Nanobody variants against a DUF6922 domain-containing protein

The target is a DUF6922 domain-containing protein from Sporomusaceae, possibly a single domain of it: MAQARLPERMKRLFWDVDFASVNCHLHRDFIVERVLNMGDMEDLAWLWRTFTAAEICQVVRTSRRLTKKTARCWQAFFGLAEEEMACFGRYSTQIDGIY

The starting binder is a nanobody, numbered sequentially along its chain: QVQLQESGGGLVQPGGSLRLSCAASGDVFSIANMGWYRQSPGKQRELVATINSNGRASHVYSVKGRFTISRENAKNAWYLQMNSLKPEDTGVYYCHAVYTFILQSWGQGTQVTVSS

Predicted starting complex, target first:
């Protein structure tokens, strides 16, 4: 898998870092969190084409950085219990990793 | 809209194999991600494996070396090859698609039972 750089239009979502250094392989969780919290529909479409549903779901379960509104939206989308989600202040149960 | 139909479930002995199939129809070009989920009695539905439109696949570690998701673009079909089945793999397996405008569709499910 070659380096997957973000589309230039997404620079607006990463104002607080060096955008050129953001890499889909190295910074998956950060990218997913930012797009889920702040992205428009085009950004979301890109996200789902770029990562697997398993990778996105894993970020939804483990992130403490999703807004409450965003977390509730994706909880409903994936059918997740609150105890499976770190964002609701609960201890994560053992989460099966992905490969 | 995308419609999904699973097949290939059944009763199998521990150590056996099954191949689940998911046929998609409707607006299939809009599908960005496909996956297999399973639900055991008394438990929450859990993700098993997913594959995106670029062919990138992810599997949960609990099925490492035993299950493989794949796609057959020409038939708009996705598969879950399940080898070395264990009783804990028993459950209803659902096909799942994510497509245009972050919409999703679920199949009706196919029962997999691994028992002596």
């Amino acid at each position: 898998m070659a380096q997957a750089r973000l589309p230039e239009r997404m620079k607006r979502l990463f104002w607080d870092v060096d955008f050129a250094s953001v890499n889909c392989h190295l910074h998956r969780d950060f990218i997913v969190e930012r797009v889920l919290n702040m992205g428009d529909m085009e950004d979301l479409a890109w996200l789902w084409r770029t990562f697997t549903a398993a990778e996105i779901c894993q970020v939804v379960r483990t992130s403490r950085r999703l807004t409450k509104k965003t977390a509730r939206c994706w909880q409903a989308f994936f059918g997740l219990a609150e105890e499976e989600m770190a964002c609701f202040g609960r201890y994560s149960t053992q989460i099966d990793g992905i490969y | 809209q995308v419609q999904l139909q699973e097949s290939g479930g059944g009763l199998v002995q521990p150590g056996g194999s099954l191949r689940l199939s998911c046929a998609a129809s409707g607006d299939v070009f809009s599908i960005a991600n496909m996956g297999w989920y399973r639900q055991s009695p008394g438990k929450q539905r859990e993700l098993v494996a997913t594959i995106n439109s670029n062919g990138r696949a992810s599997h949960v570690y609990s099925v490492k070396g035993r299950f493989t998701i794949s796609r057959e673009n020409a038939k708009n079909a996705w598969y879950l090859q399940m080898n070395s089945l264990k009783p804990e793999d028993t459950g209803v397996y659902y096909c799942h698609a994510v497509y245009t405008f972050i919409l999703q569709s679920w199949g009706q499910g196919t029962q997999v039972t691994v028992s002596s």

All structures and binding outcomes here are computed, not measured.

Variant 1. The way I see it, T to I at binder position 50, in CDR2, is a predicted loss for binding. Threonine hydrogen-bonds to target T52 and the backbone of target A54. Isoleucine rests against target T52 and A53 but has no hydroxyl to make either bond, which probably explains the loss. Binder N33 also gives up its bond to the backbone of target F51. The starting design remains the running best.

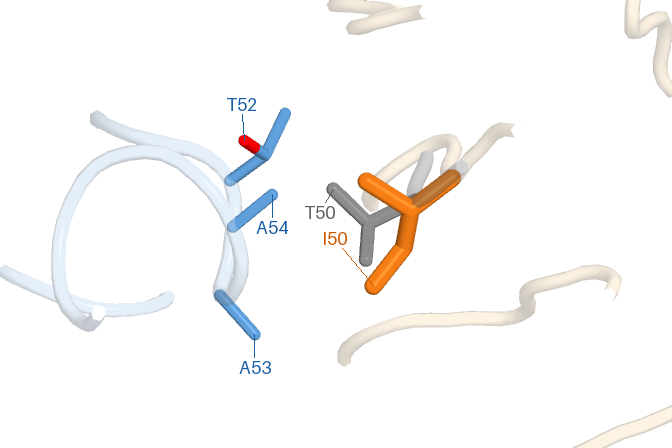
T to I at binder position 50 near target T52, A53 and A54, with the old side chain gray, the new one orange and target residues blue. Dashes in these pictures mark polar contacts in a single prediction; the text goes by what most predictions agree on, which may be fewer bonds.

Variant 2. One would expect the variant with N to S at binder position 52, in CDR2, to bind the target more tightly than the running best. Asparagine hydrogen-bonds to the backbone of target R49 and T50, at the end of a helix, while serine keeps only the R49 bond. However, binder N54 now pairs backbone to backbone with target R49 and bonds to the backbone of target T50, and binder A32 gains contact with target R49. The smaller side chain may let the loop sit better against the helix. This becomes the running best.

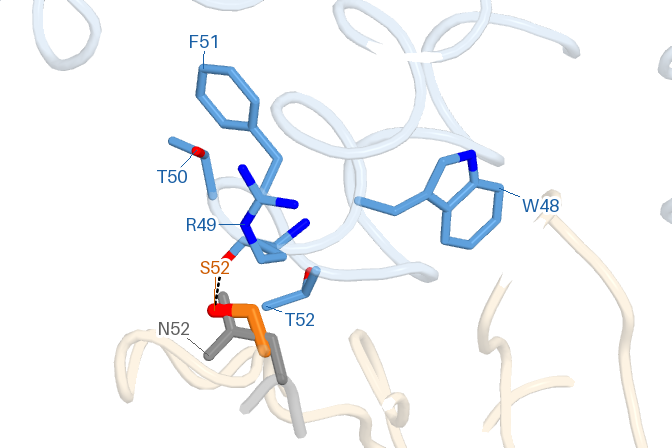
N to S at binder position 52, with target W48, R49, T50, F51 and T52.

Variant 3. Here's the takeaway for S to L at binder position 58, in CDR2: predicted binding deteriorates sharply. Serine lies against the target's loop residue T52 and hydrogen-bonds to it. The leucine variant yields no reliable model of the complex, so its contacts are unknown. Losing the hydroxyl is a plausible cause.

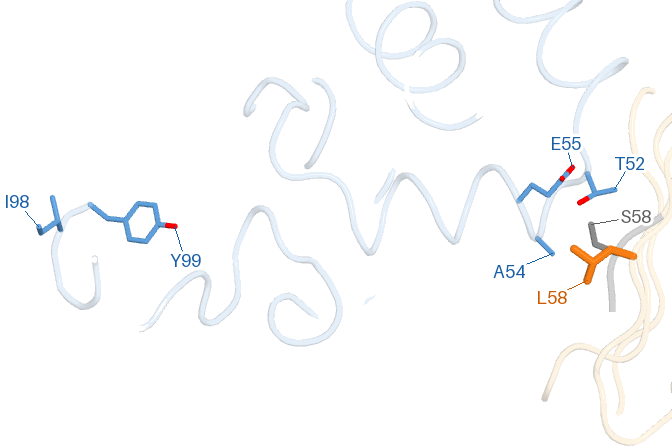
S to L at binder position 58, with target T52, A54, E55, I98 and Y99.

Variant 4. R to V at binder position 56, in CDR2, greatly weakens predicted binding. Arginine lies along target F51, T52 and E55 and forms a salt bridge with E55. Valine, short and uncharged, reaches only T52, and binder N54 loses its hold on target T50. The position seems to need arginine's reach, its positive charge, or both.

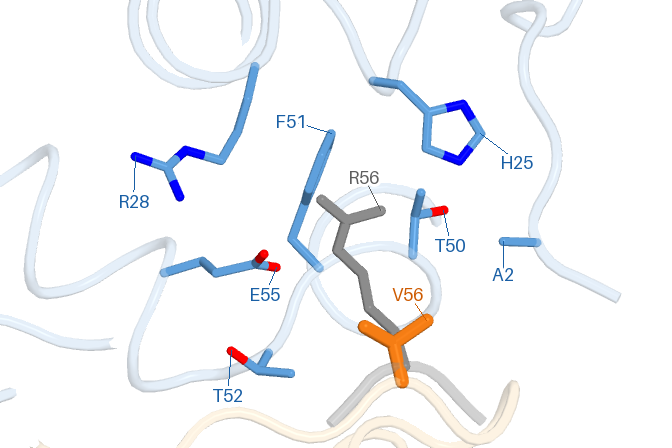
R to V at binder position 56, with target residues including F51, T52 and E55.

Variant 5. The variant with S to P at binder position 58 should bind the target far less tightly than the running best. No dependable binding arrangement emerges. Proline cannot supply serine's side-chain hydrogen bond to target T52, and its ring may also distort the binder's backbone.

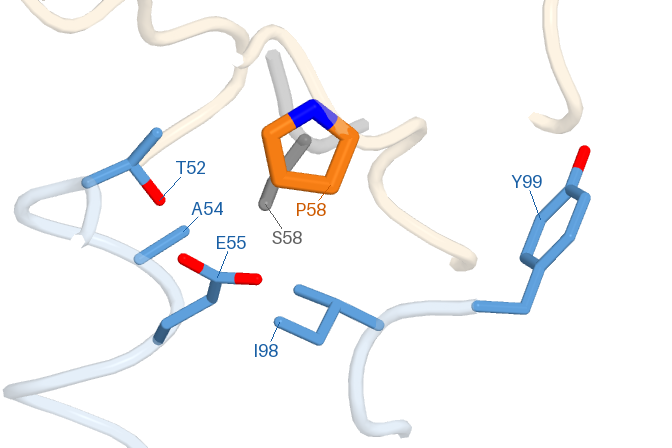
S to P at binder position 58, with target T52, A54, E55, I98 and Y99.

Variant 6. The short version for T to I at binder position 50, this time alongside S52: likely much worse binding. The model cannot place this variant on the target with confidence. Threonine's bonds to target T52 and the A54 backbone again depend on a hydroxyl that isoleucine lacks, and serine at binder position 52 does not appear to compensate.

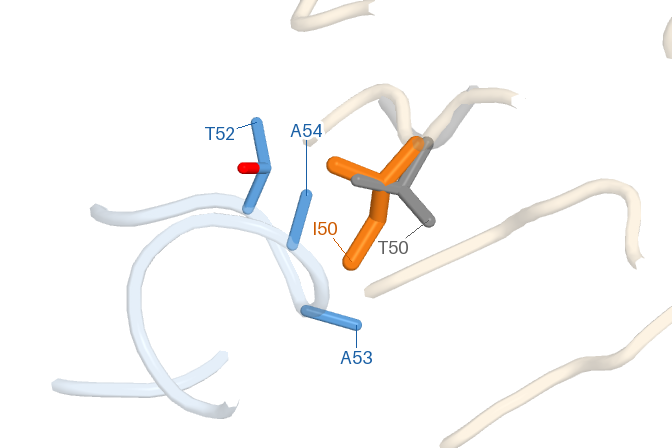
T to I at binder position 50, overlaid on the earlier design's pose, with target T52, A53 and A54.

Variant 7. The way I see it, S to G at binder position 58 is a large predicted loss for binding. The complex again has no trustworthy model. Glycine adds no bulk, so crowding alone cannot account for the results here. Like leucine and proline, it removes the hydroxyl that bonds to target T52, though it may also loosen the backbone.

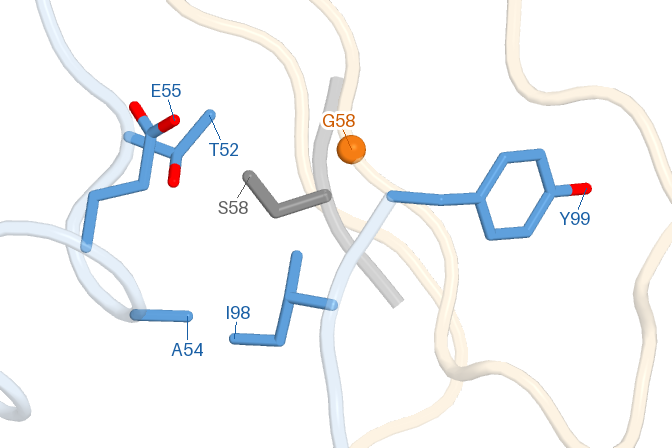
S to G at binder position 58, with target T52, A54, E55, I98 and Y99.

Variant 8. One would expect the variant with S to H at binder position 58 to bind much more weakly than the running best. Histidine touches target T52 and A54 but, although polar, does not reproduce serine's hydrogen bond. Binder T50 loses its bond to the backbone of target A54, and binder H59 loses its backbone pairing and packing with target Y99. Together, the replacements suggest that this site needs a small side chain able to bond to target T52.

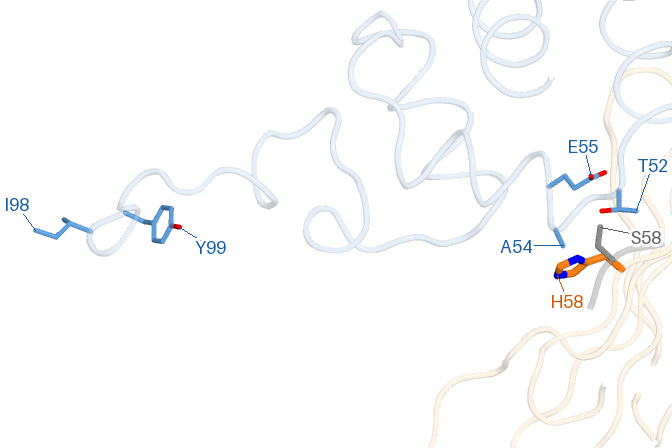
S to H at binder position 58, with target T52, A54, E55, I98 and Y99.

Variant 9. Here's the takeaway for Q to L at binder position 104, in CDR3: modelled binding deteriorates badly. Glutamine both leans on target F77 and hydrogen-bonds to its backbone. With leucine, the binder's placement is uncertain. A hydrophobic side chain might seem to suit a neighboring phenylalanine, but it cannot make the backbone bond, which may be the more important interaction.

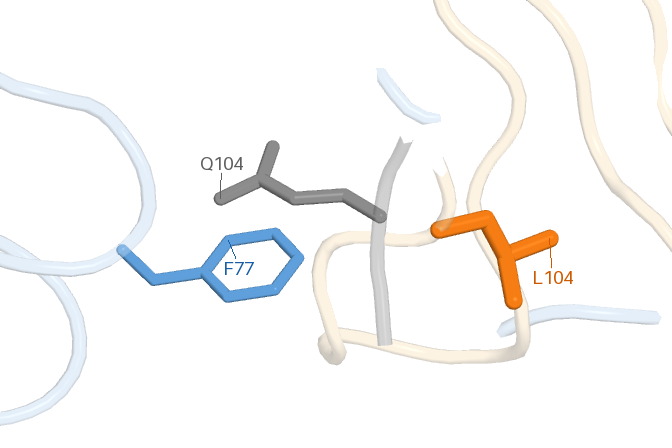
Q to L at binder position 104, overlaid on the earlier design's pose, with target F77.

Variant 10. A to L at binder position 32, in CDR1, improves predicted binding. Alanine touches target W48 and R49. Leucine keeps both contacts and extends to target A45, one turn back along the same helix. The gain probably comes from covering more nonpolar surface, with no side-chain hydrogen bond sacrificed. This variant, carrying L32 and S52, becomes the running best.

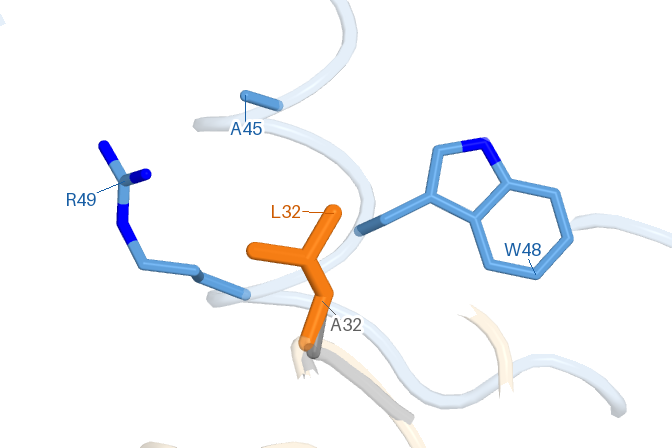
A to L at binder position 32, with target A45, W48 and R49.

Variant 11. The variant with L to F at binder position 32 should bind far less tightly than the running best. Leucine fits against target A45, W48 and R49, whereas phenylalanine gives no credible model of the complex. Its larger, rigid ring may not fit the space that leucine fills.

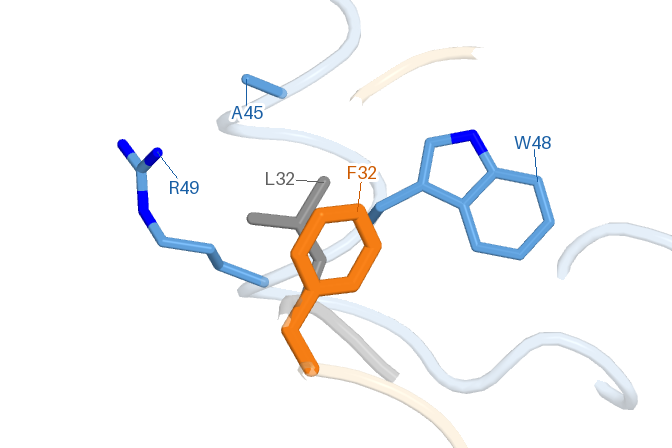
L to F at binder position 32, with target A45, W48 and R49.

Variant 12. The short version for T to K at binder position 50: likely much worse binding. In the running best, threonine sits against target A53 and hydrogen-bonds to the backbone of target A54. The lysine variant cannot be placed reliably. Lysine can donate hydrogen bonds, but its long, charged side chain is probably a poor substitute for a short hydroxyl-bearing one so close to the helix.

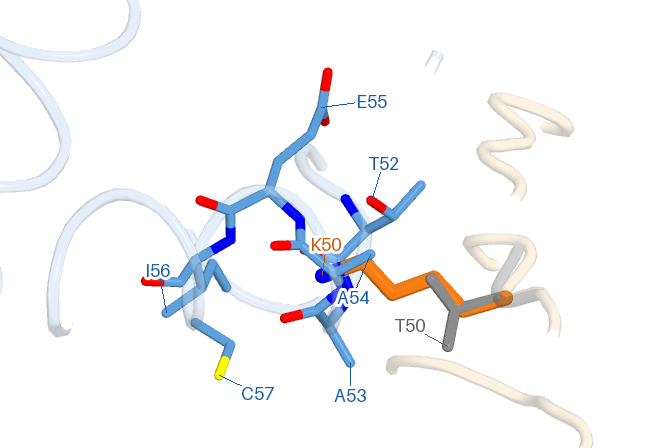
T to K at binder position 50, overlaid on the earlier design's pose, with target residues including T52, A53 and A54.

Variant 13. The way I see it, S to N at binder position 52, a return to the starting residue, is a large predicted loss for binding. Asparagine keeps the bond to the backbone of target R49 and adds one to that of target T50. Yet binder N54 trades its backbone pairing with target R49 for a side-chain bond and stops packing against target T50, while binder R56 loses contact with target F51. As in variant 2, the fit of the surrounding loop seems to matter more than this residue's own bonds.

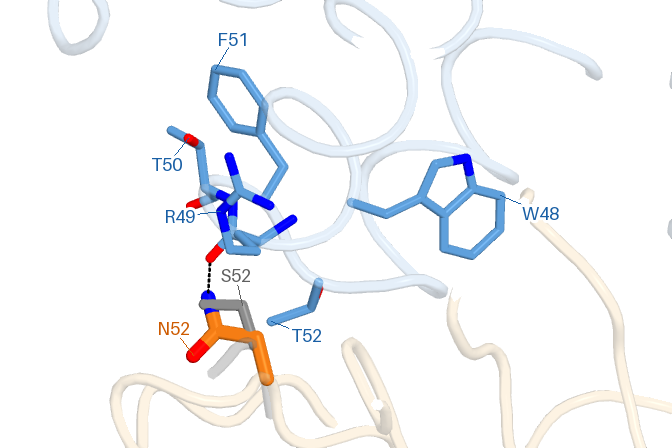
S to N at binder position 52, with target W48, R49, T50, F51 and T52.

Variant 14. One would expect the variant with L to I at binder position 32 to bind much more weakly than the running best. Isoleucine still touches target W48 and R49 but, like alanine, misses A45. It matches leucine in size and branches closer to the backbone, so shape probably matters, although the lost contact does not fully explain so large a drop.

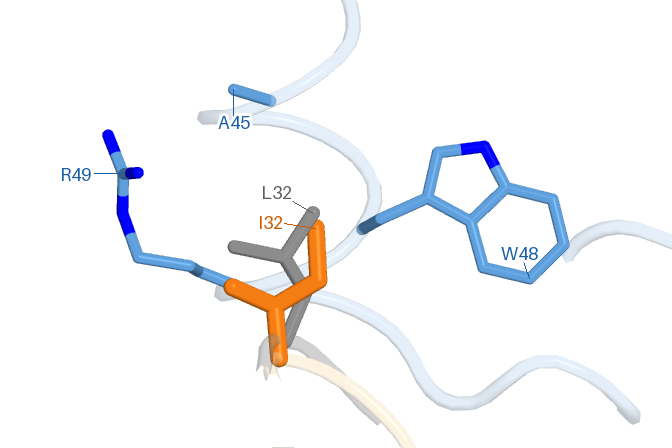
L to I at binder position 32, with target A45, W48 and R49.

Variant 15. Here's the takeaway for R to I at binder position 56: predicted binding deteriorates steeply. Isoleucine keeps contact with target T52 and picks up target M1, but loses target F51 and the salt bridge to target E55. Binder N54 again stops packing against target T50. As with valine, hydrophobic contact does not appear to replace a long, positively charged side chain.

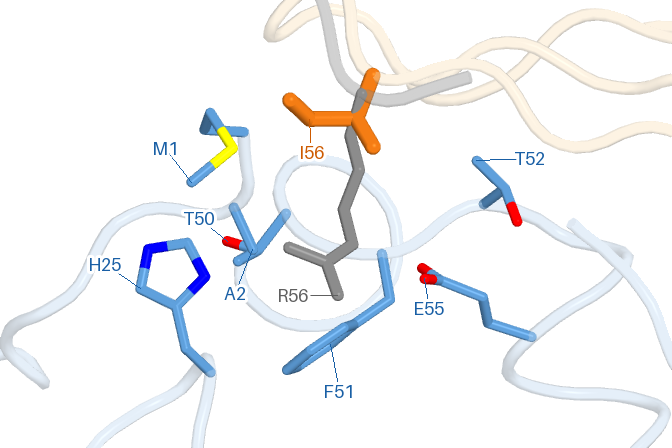
R to I at binder position 56, with target residues including M1, F51, T52 and E55.

Variant 16. N to E at binder position 33, in CDR1, severely weakens predicted binding. Asparagine hydrogen-bonds to the backbone of target W48, F51 and A53 and nestles against target W48, T52 and A53. Glutamate leaves the binder without a convincing position on the target. It is longer, negatively charged and unable to donate hydrogen bonds, so it probably cannot sustain this network.

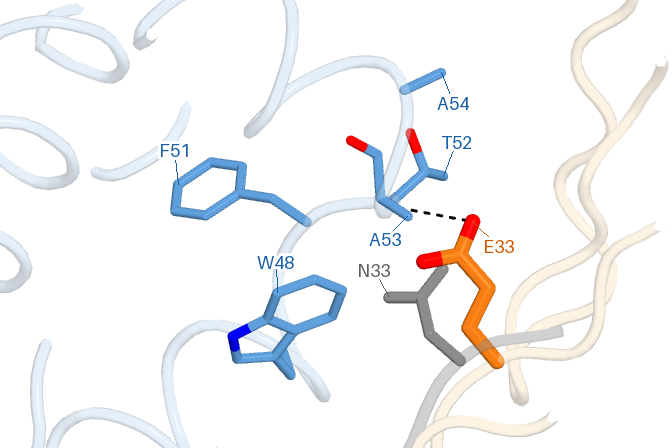
N to E at binder position 33, with target W48, F51, T52, A53 and A54.

The best design overall is variant 10, which carries N to S at binder position 52 and A to L at binder position 32. Its interface is modelled with confidence, and it is predicted to bind far better than the starting design.

Its sequence is: QVQLQESGGGLVQPGGSLRLSCAASGDVFSILNMGWYRQSPGKQRELVATISSNGRASHVYSVKGRFTISRENAKNAWYLQMNSLKPEDTGVYYCHAVYTFILQSWGQGTQVTVSS

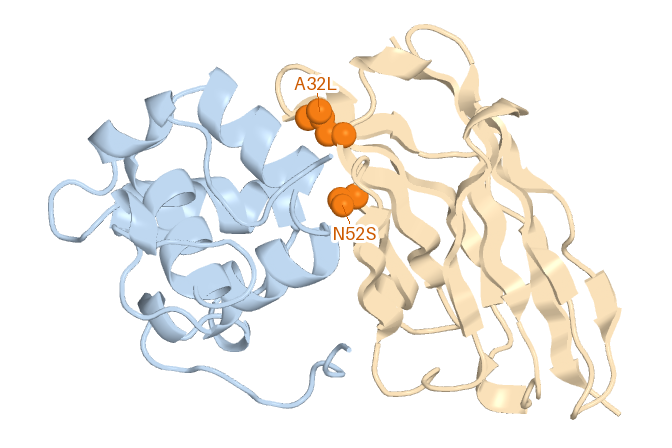
The whole final complex, with the target pale blue, the binder pale orange and the side chains that differ from the start as orange spheres.

The predictions favor a binder that meets the target stretch from W48 to E55 with well-placed polar groups, many directed at its backbone. On the binder, that means asparagine at 33, threonine at 50 for the backbone of target A54, a small serine at 52 beside target R49, serine at 58 for target T52, and arginine at 56 for target E55. They also favor leucine at binder position 32, against target A45, W48 and R49, and glutamine at binder position 104, bonded to the backbone of target F77.

Other contacts persist in the models but are untested by mutation. Binder V98 and I102 supply nonpolar packing against target W48 and F77, with I102 also reaching target L44 and W74. Binder residues 59 to 62 and K64 hold the target's tail at D96, G97 and Y99.

The predictions argue against trading hydrogen bonds or the salt bridge for hydrophobic contact at binder positions 50, 56, 58 and 104. They also disfavor long, charged side chains at 33 and 50, asparagine at 52, histidine, glycine or proline at 58, and an aromatic ring or a branch close to the backbone at 32.